User: The target is a bacterial deoxyuridine 5'-triphosphate nucleotidohydrolase: MNADKIMIELKIKLLDESLAMPRYQHEGDAGLDLPSRIDFTLEPGERATIPTGIAVAIPRGYAGFVLIRSGLAARHGISCVNSPGLIDADYRGEIAVIMINTDKREPLHIHRGDRIAQLVIQKVEEATLLRVKELDETARGEGGFGSTGRAS

The starting nanobody is: QVQLVESGGGLVQAGGSLRLSCAASGRNLSKYSFGWFRQAQGKEREFVATILAYDGSTYYTNSVKGRFTISRDDATNTVYLQMNSLKPEDTAIYYCAALLVGGGYGAREPEIYDYWGQGTQVTVSS

Where is the site?

Advisor: It spans target strand residues F40, T41, E46 to P51 and A96, and loop residues L15, R37, I38, E43, Y91 and E94. All structures and binding effects here are computed, not measured. Numbering is sequential along each chain, not by an antibody scheme. The starting nanobody has no reliable pose.

User: What do the nanobody mutations K31S and Y105F do?

Advisor: They are predicted to boost binding, making this the best design so far. A pose emerges, with S31 in CDR1 grazing target F40. In CDR3, F105 rests against target I87, Y91 and A96, and its backbone hydrogen-bonds to Y91. That mostly nonpolar patch may suit a ring without a hydroxyl.

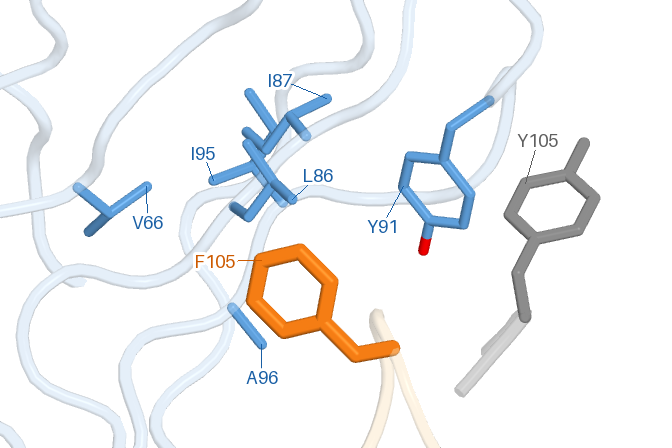
Y105F near target I87, Y91 and A96, with the old side chain gray, the new orange and the target blue. These views use one predicted model apiece and draw its polar contacts as dashes; the discussion ignores those that don't recur across predictions.

User: What about adding D55F, G102S and G104R?

Advisor: The predicted effect is strongly negative, with no dependable pose. D55 in CDR2 gives up its salt bridge to target R37. The glycines, whose backbones bond to target T49 and Y91, may have little room for these side chains.

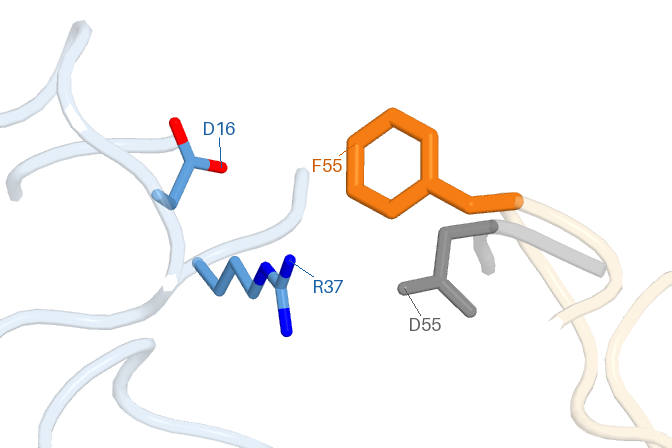
D55F near target D16 and R37.

User: And Y54L with V101K?

Advisor: This variant is predicted to bind far more weakly and cannot be placed reliably. In the best design so far, Y54 lies against target R37, I38 and P51 and hydrogen-bonds to E94, which leucine's side chain cannot do. V101 nestles among target I38, F40, T49 and P51, probably a poor place for a charge.

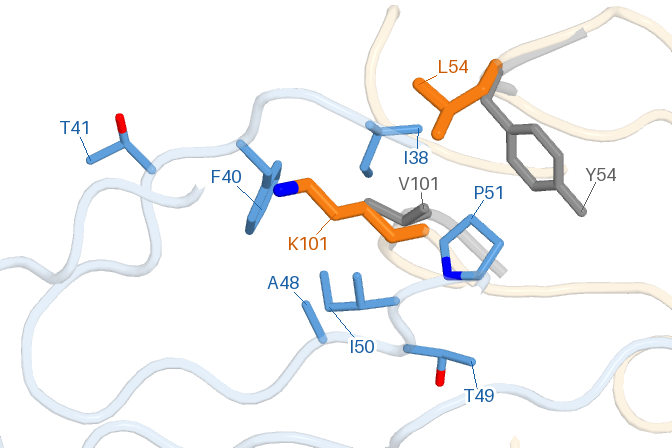
V101K and Y54L near target I38, F40 and P51.

User: Y54D with L100V?

Advisor: Affinity is expected to drop sharply, and the pose becomes uncertain. Aspartate lacks Y54's ring, while valine may be too short to cover target F40, E46 and A48 as L100 does.

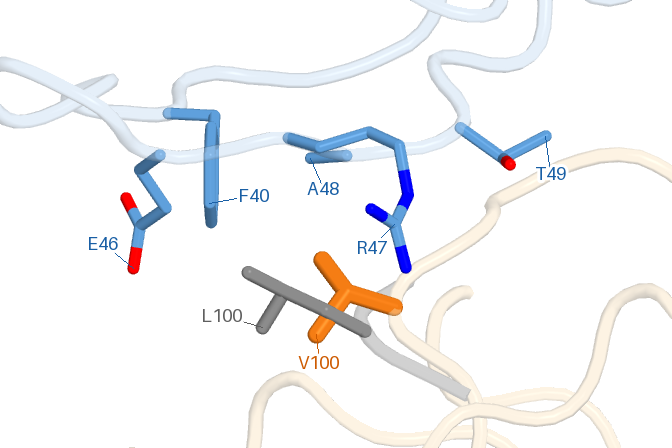
L100V near target F40, E46 and A48.

User: How do G103F and F105I fare?

Advisor: They are predicted to impair binding severely, leaving no convincing pose. G103 skims target T49, E94 and A96, so a ring could crowd them, and isoleucine removes F105's flat packing face.

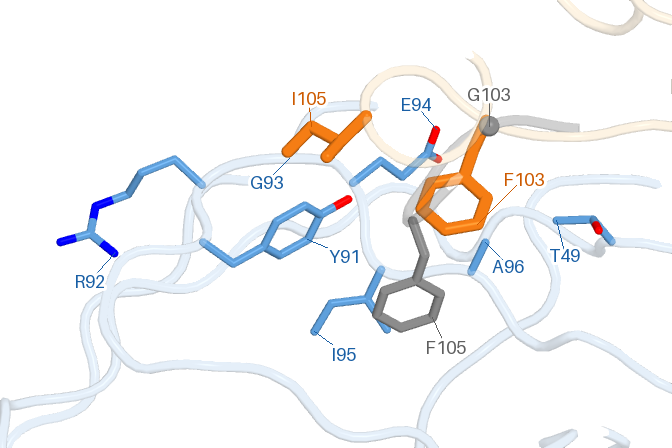
F105I and G103F near target T49, Y91, E94 and A96.

User: What about S31K, L99A and F105Y?

Advisor: Together they are predicted to diminish binding. K31 gains packing on target F40, a hydrogen bond to T41's backbone and a salt bridge to E46. However, Y105 only brushes target Y91 and E94, A99 loses a light touch on T49, and D55's salt bridge disappears. Those losses apparently outweigh the gains.

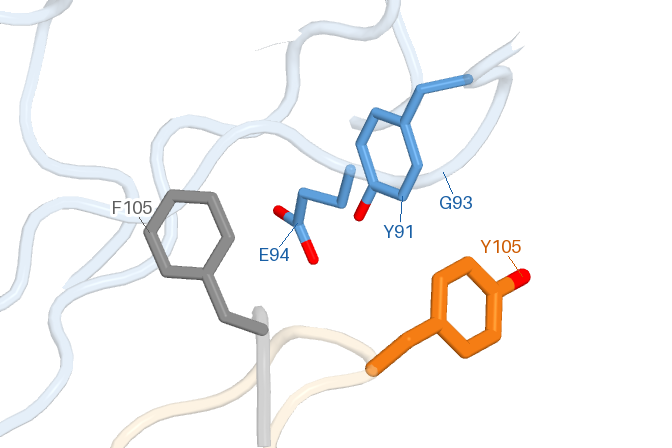
F105Y near target Y91 and E94.

User: S31V with V101I?

Advisor: The predicted effect is very negative, with no settled pose. Both sit by target F40, where extra bulk may fit poorly even when nonpolar.

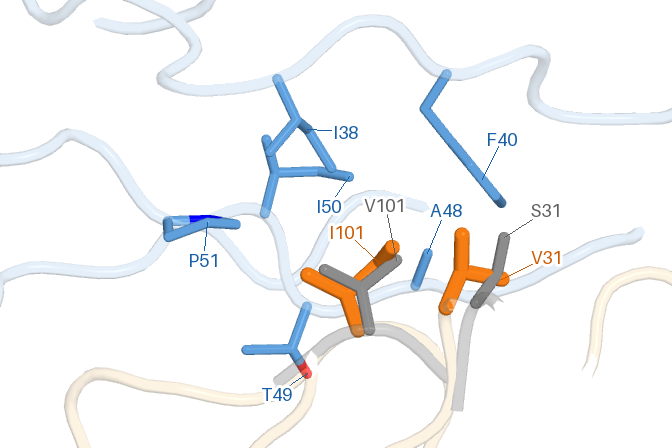
V101I and S31V near target I38, F40 and P51.

User: What happens with N28K, L100N, G104S and E111D?

Advisor: They are expected to enhance affinity, and all carry forward. Unlike N28, K28 engages the target, forming a salt bridge with E46 and a hydrogen bond to T41's backbone. N100 trades some of leucine's packing for hydrogen bonds to target E46 and the backbones of R47 and T49. Position 104 switches from target Y91 to E94, bonding through backbone and hydroxyl. Position 111 stays out of contact. Y54 gains a hydrogen bond to target R37, while D55 loses its bridge. Polar pairing plausibly helps, though no mutation is isolated.

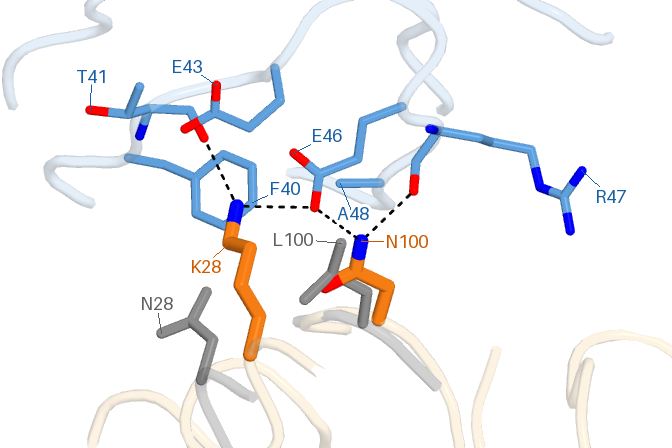
L100N and N28K near target T41, E46 and R47.

User: And V101A, R108G and D114S?

Advisor: This variant is predicted to bind more tightly and becomes the best design so far. A101 keeps only target F40 of valine's partners, S114 replaces a salt bridge to target R47 with a hydrogen bond, and position 108 has no lasting contact either way. L99 now presses on target T49, so perhaps smaller side chains let CDR3 settle closer.

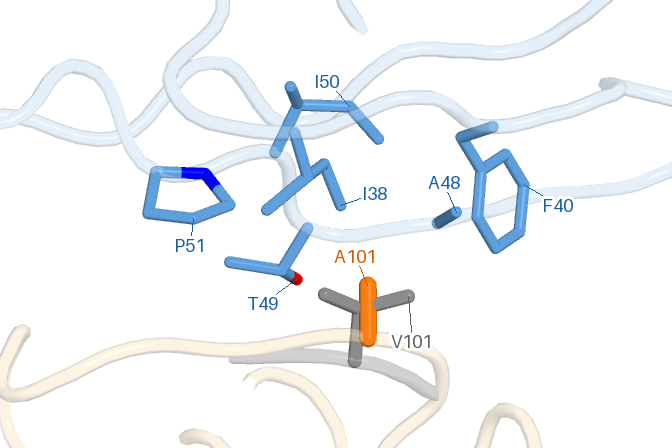
V101A near target I38, F40, T49 and P51.

User: K28T, N100K and F105Y?

Advisor: They are expected to reduce affinity greatly, and no trustworthy pose remains. Threonine cannot form K28's salt bridge to target E46, lysine lacks N100's compact amide, and tyrosine adds a hydroxyl where F105 meets target T49, Y91, E94 and A96.

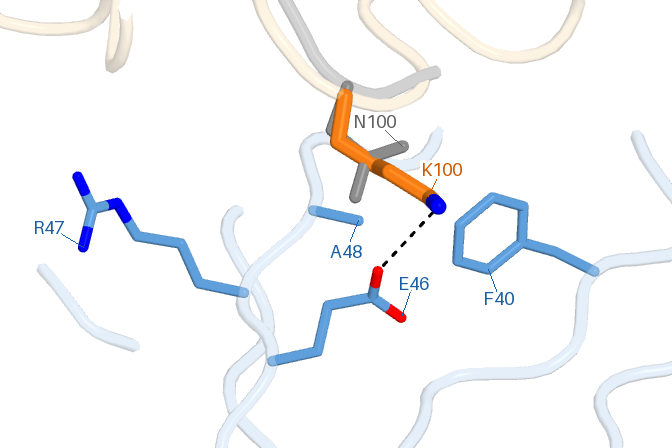
N100K near target F40, E46 and R47.

User: What about Y54L with S114F?

Advisor: The pair is predicted to impair binding. L54 still touches target R37 but loses I38 and the hydrogen bond tyrosine makes to target R112 in this pose. F114 lies against target R47 and A48 instead of hydrogen-bonding to R47. Packing alone may not replace those bonds.

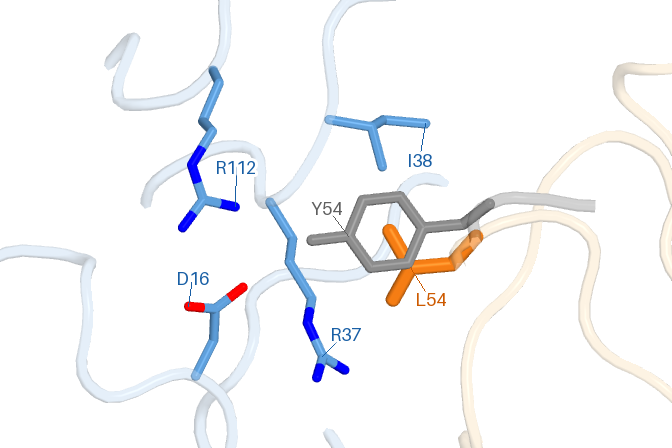
Y54L near target R37, I38 and R112.

User: R27Q with G106S?

Advisor: These are predicted to improve binding greatly, and both are kept. Position 27 has no persistent contact before or after, and position 106 loses a faint touch on target Y91. F105 gains packing on target P51, but the contacts hardly explain so large an effect.

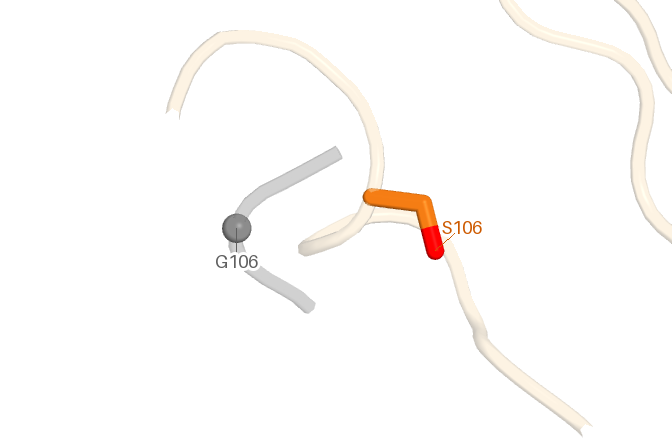
G106S, with no target residue close enough to draw.

User: How about S31I, Y54N, A101K and S104E?

Advisor: The variant is predicted to bind much more weakly, and its placement is unclear. Larger residues replace S31 and A101 against target F40, and Y54's ring leaves target R37, I38 and P51. Glutamate may also repel target E94, which S104 hydrogen-bonds to.

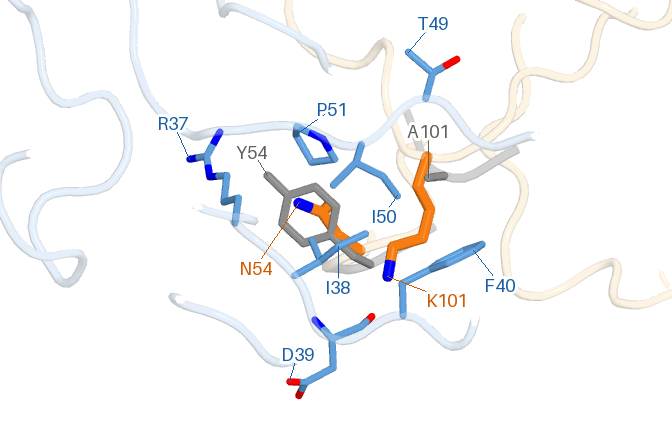
A101K and Y54N near target R37, I38 and F40.

User: Y54P with F105Y?

Advisor: A large reduction in affinity is expected. P54 retains only target I38, losing R37 and P51. Y105 leaves target T49, P51, E94 and A96 for L15, suggesting that the hydroxyl is awkward in phenylalanine's spot.

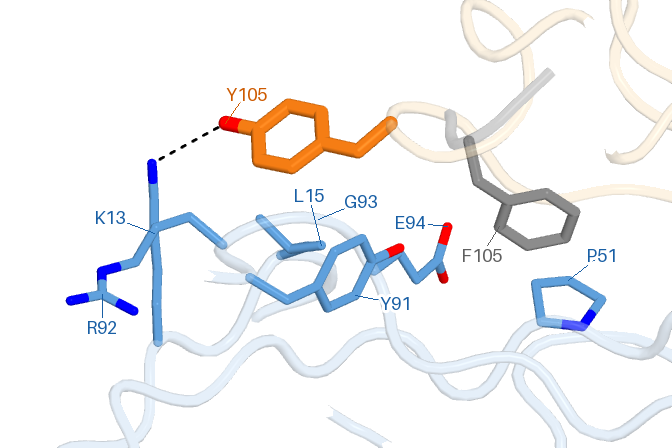
F105Y near target L15, P51 and E94.

User: And K28Y, Y54V and A101N?

Advisor: They are predicted to diminish binding markedly, with no credible pose. The variant gives up the charge facing target E46 and the ring against R37, and puts a larger, polar group beside F40. Any of these could contribute.

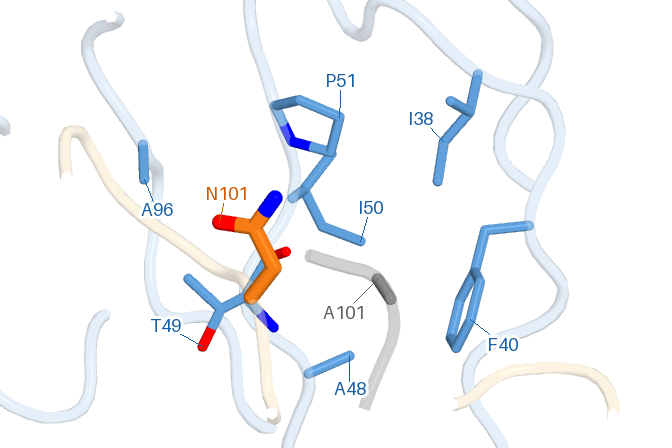
A101N near target I38, F40 and T49.

User: N100Y with S104K?

Advisor: The predicted effect is heavily negative, and the pose is unresolved. Tyrosine may be too big for N100's place by target E46 and R47. Lysine complements target E94 in charge, but may be too long to replace serine's close hydrogen bond.

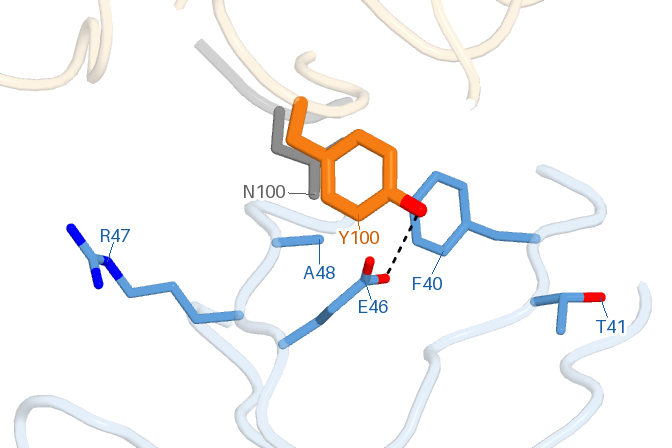
N100Y near target F40, E46 and R47.

User: What do S31V and F105L do?

Advisor: They are predicted to impair binding substantially. V31 touches target F40 as serine does, but L105 keeps only E94 and A96, losing T49 and P51. K28 also stops packing against target E46. Leucine seems to cover less of the site than the ring.

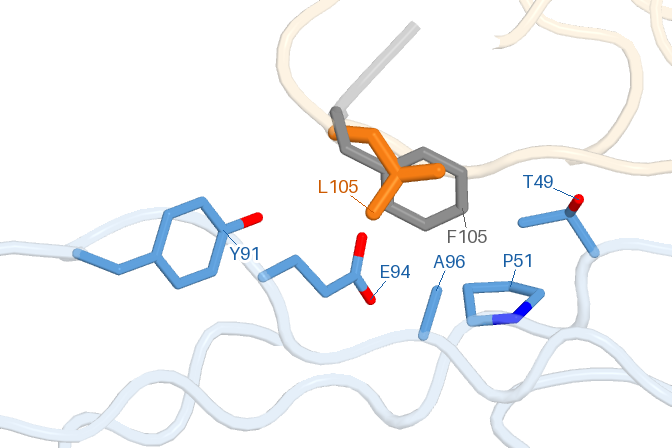
F105L near target T49, P51, E94 and A96.

User: And N100R with I112V?

Advisor: Affinity is expected to fall steeply. R100 keeps asparagine's packing and backbone bond to target T49 and forms a salt bridge with E46, but loses the bond to R47's backbone. K28 gains a bridge to target E43 while losing its T41 bond and E46 packing. S31 leaves target F40, and V112 loses a slight touch on T49. Arginine may be displacing its neighbors.

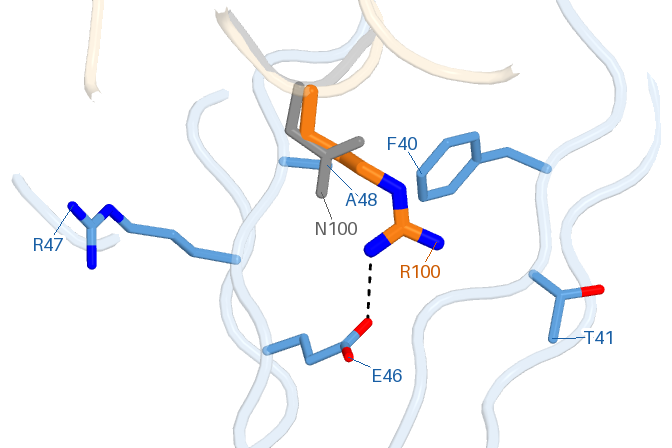
N100R near target F40, E46 and R47.

User: Which design is best overall?

Advisor: The one reached with R27Q and G106S, which also carries N28K, K31S, L100N, V101A, G104S, Y105F, R108G, E111D and D114S. It is predicted to bind far more tightly than the start, with a well-defined interface: QVQLVESGGGLVQAGGSLRLSCAASGQKLSSYSFGWFRQAQGKEREFVATILAYDGSTYYTNSVKGRFTISRDDATNTVYLQMNSLKPEDTAIYYCAALNAGGSFSAGEPDIYSYWGQGTQVTVSS

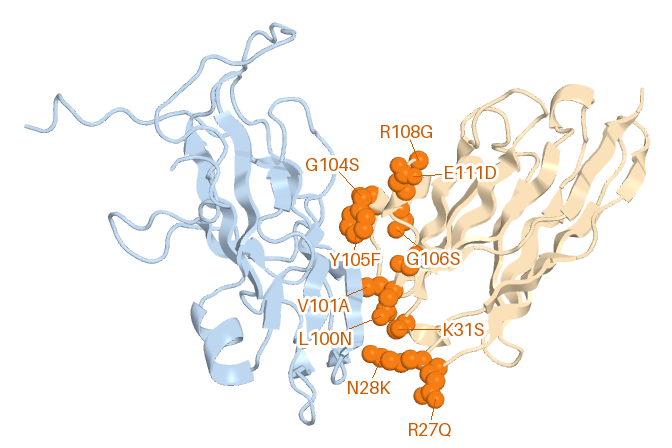
The final complex, target pale blue and nanobody pale orange, with side chains that differ from the start as orange spheres.

User: What does this target want from a binder?

Advisor: The predictions favor a CDR3 lying along the target strand around T49, with L99 packing there and N100 and G102 bonding backbone to backbone. They favor polar partners for the target's acids: K28 and the compact N100 for E46, and S104 for E94. Small S31 and A101 suit target F40. Aromatic rings cover the flanks, Y54 on target R37, I38 and P51, and F105 on T49, P51, E94 and A96.

They disfavor bulky or charged residues at binder positions 100 to 104, replacing Y54 or K28, and tyrosine or aliphatic residues at 105. Since the mutations come in groups, each preference is an inference.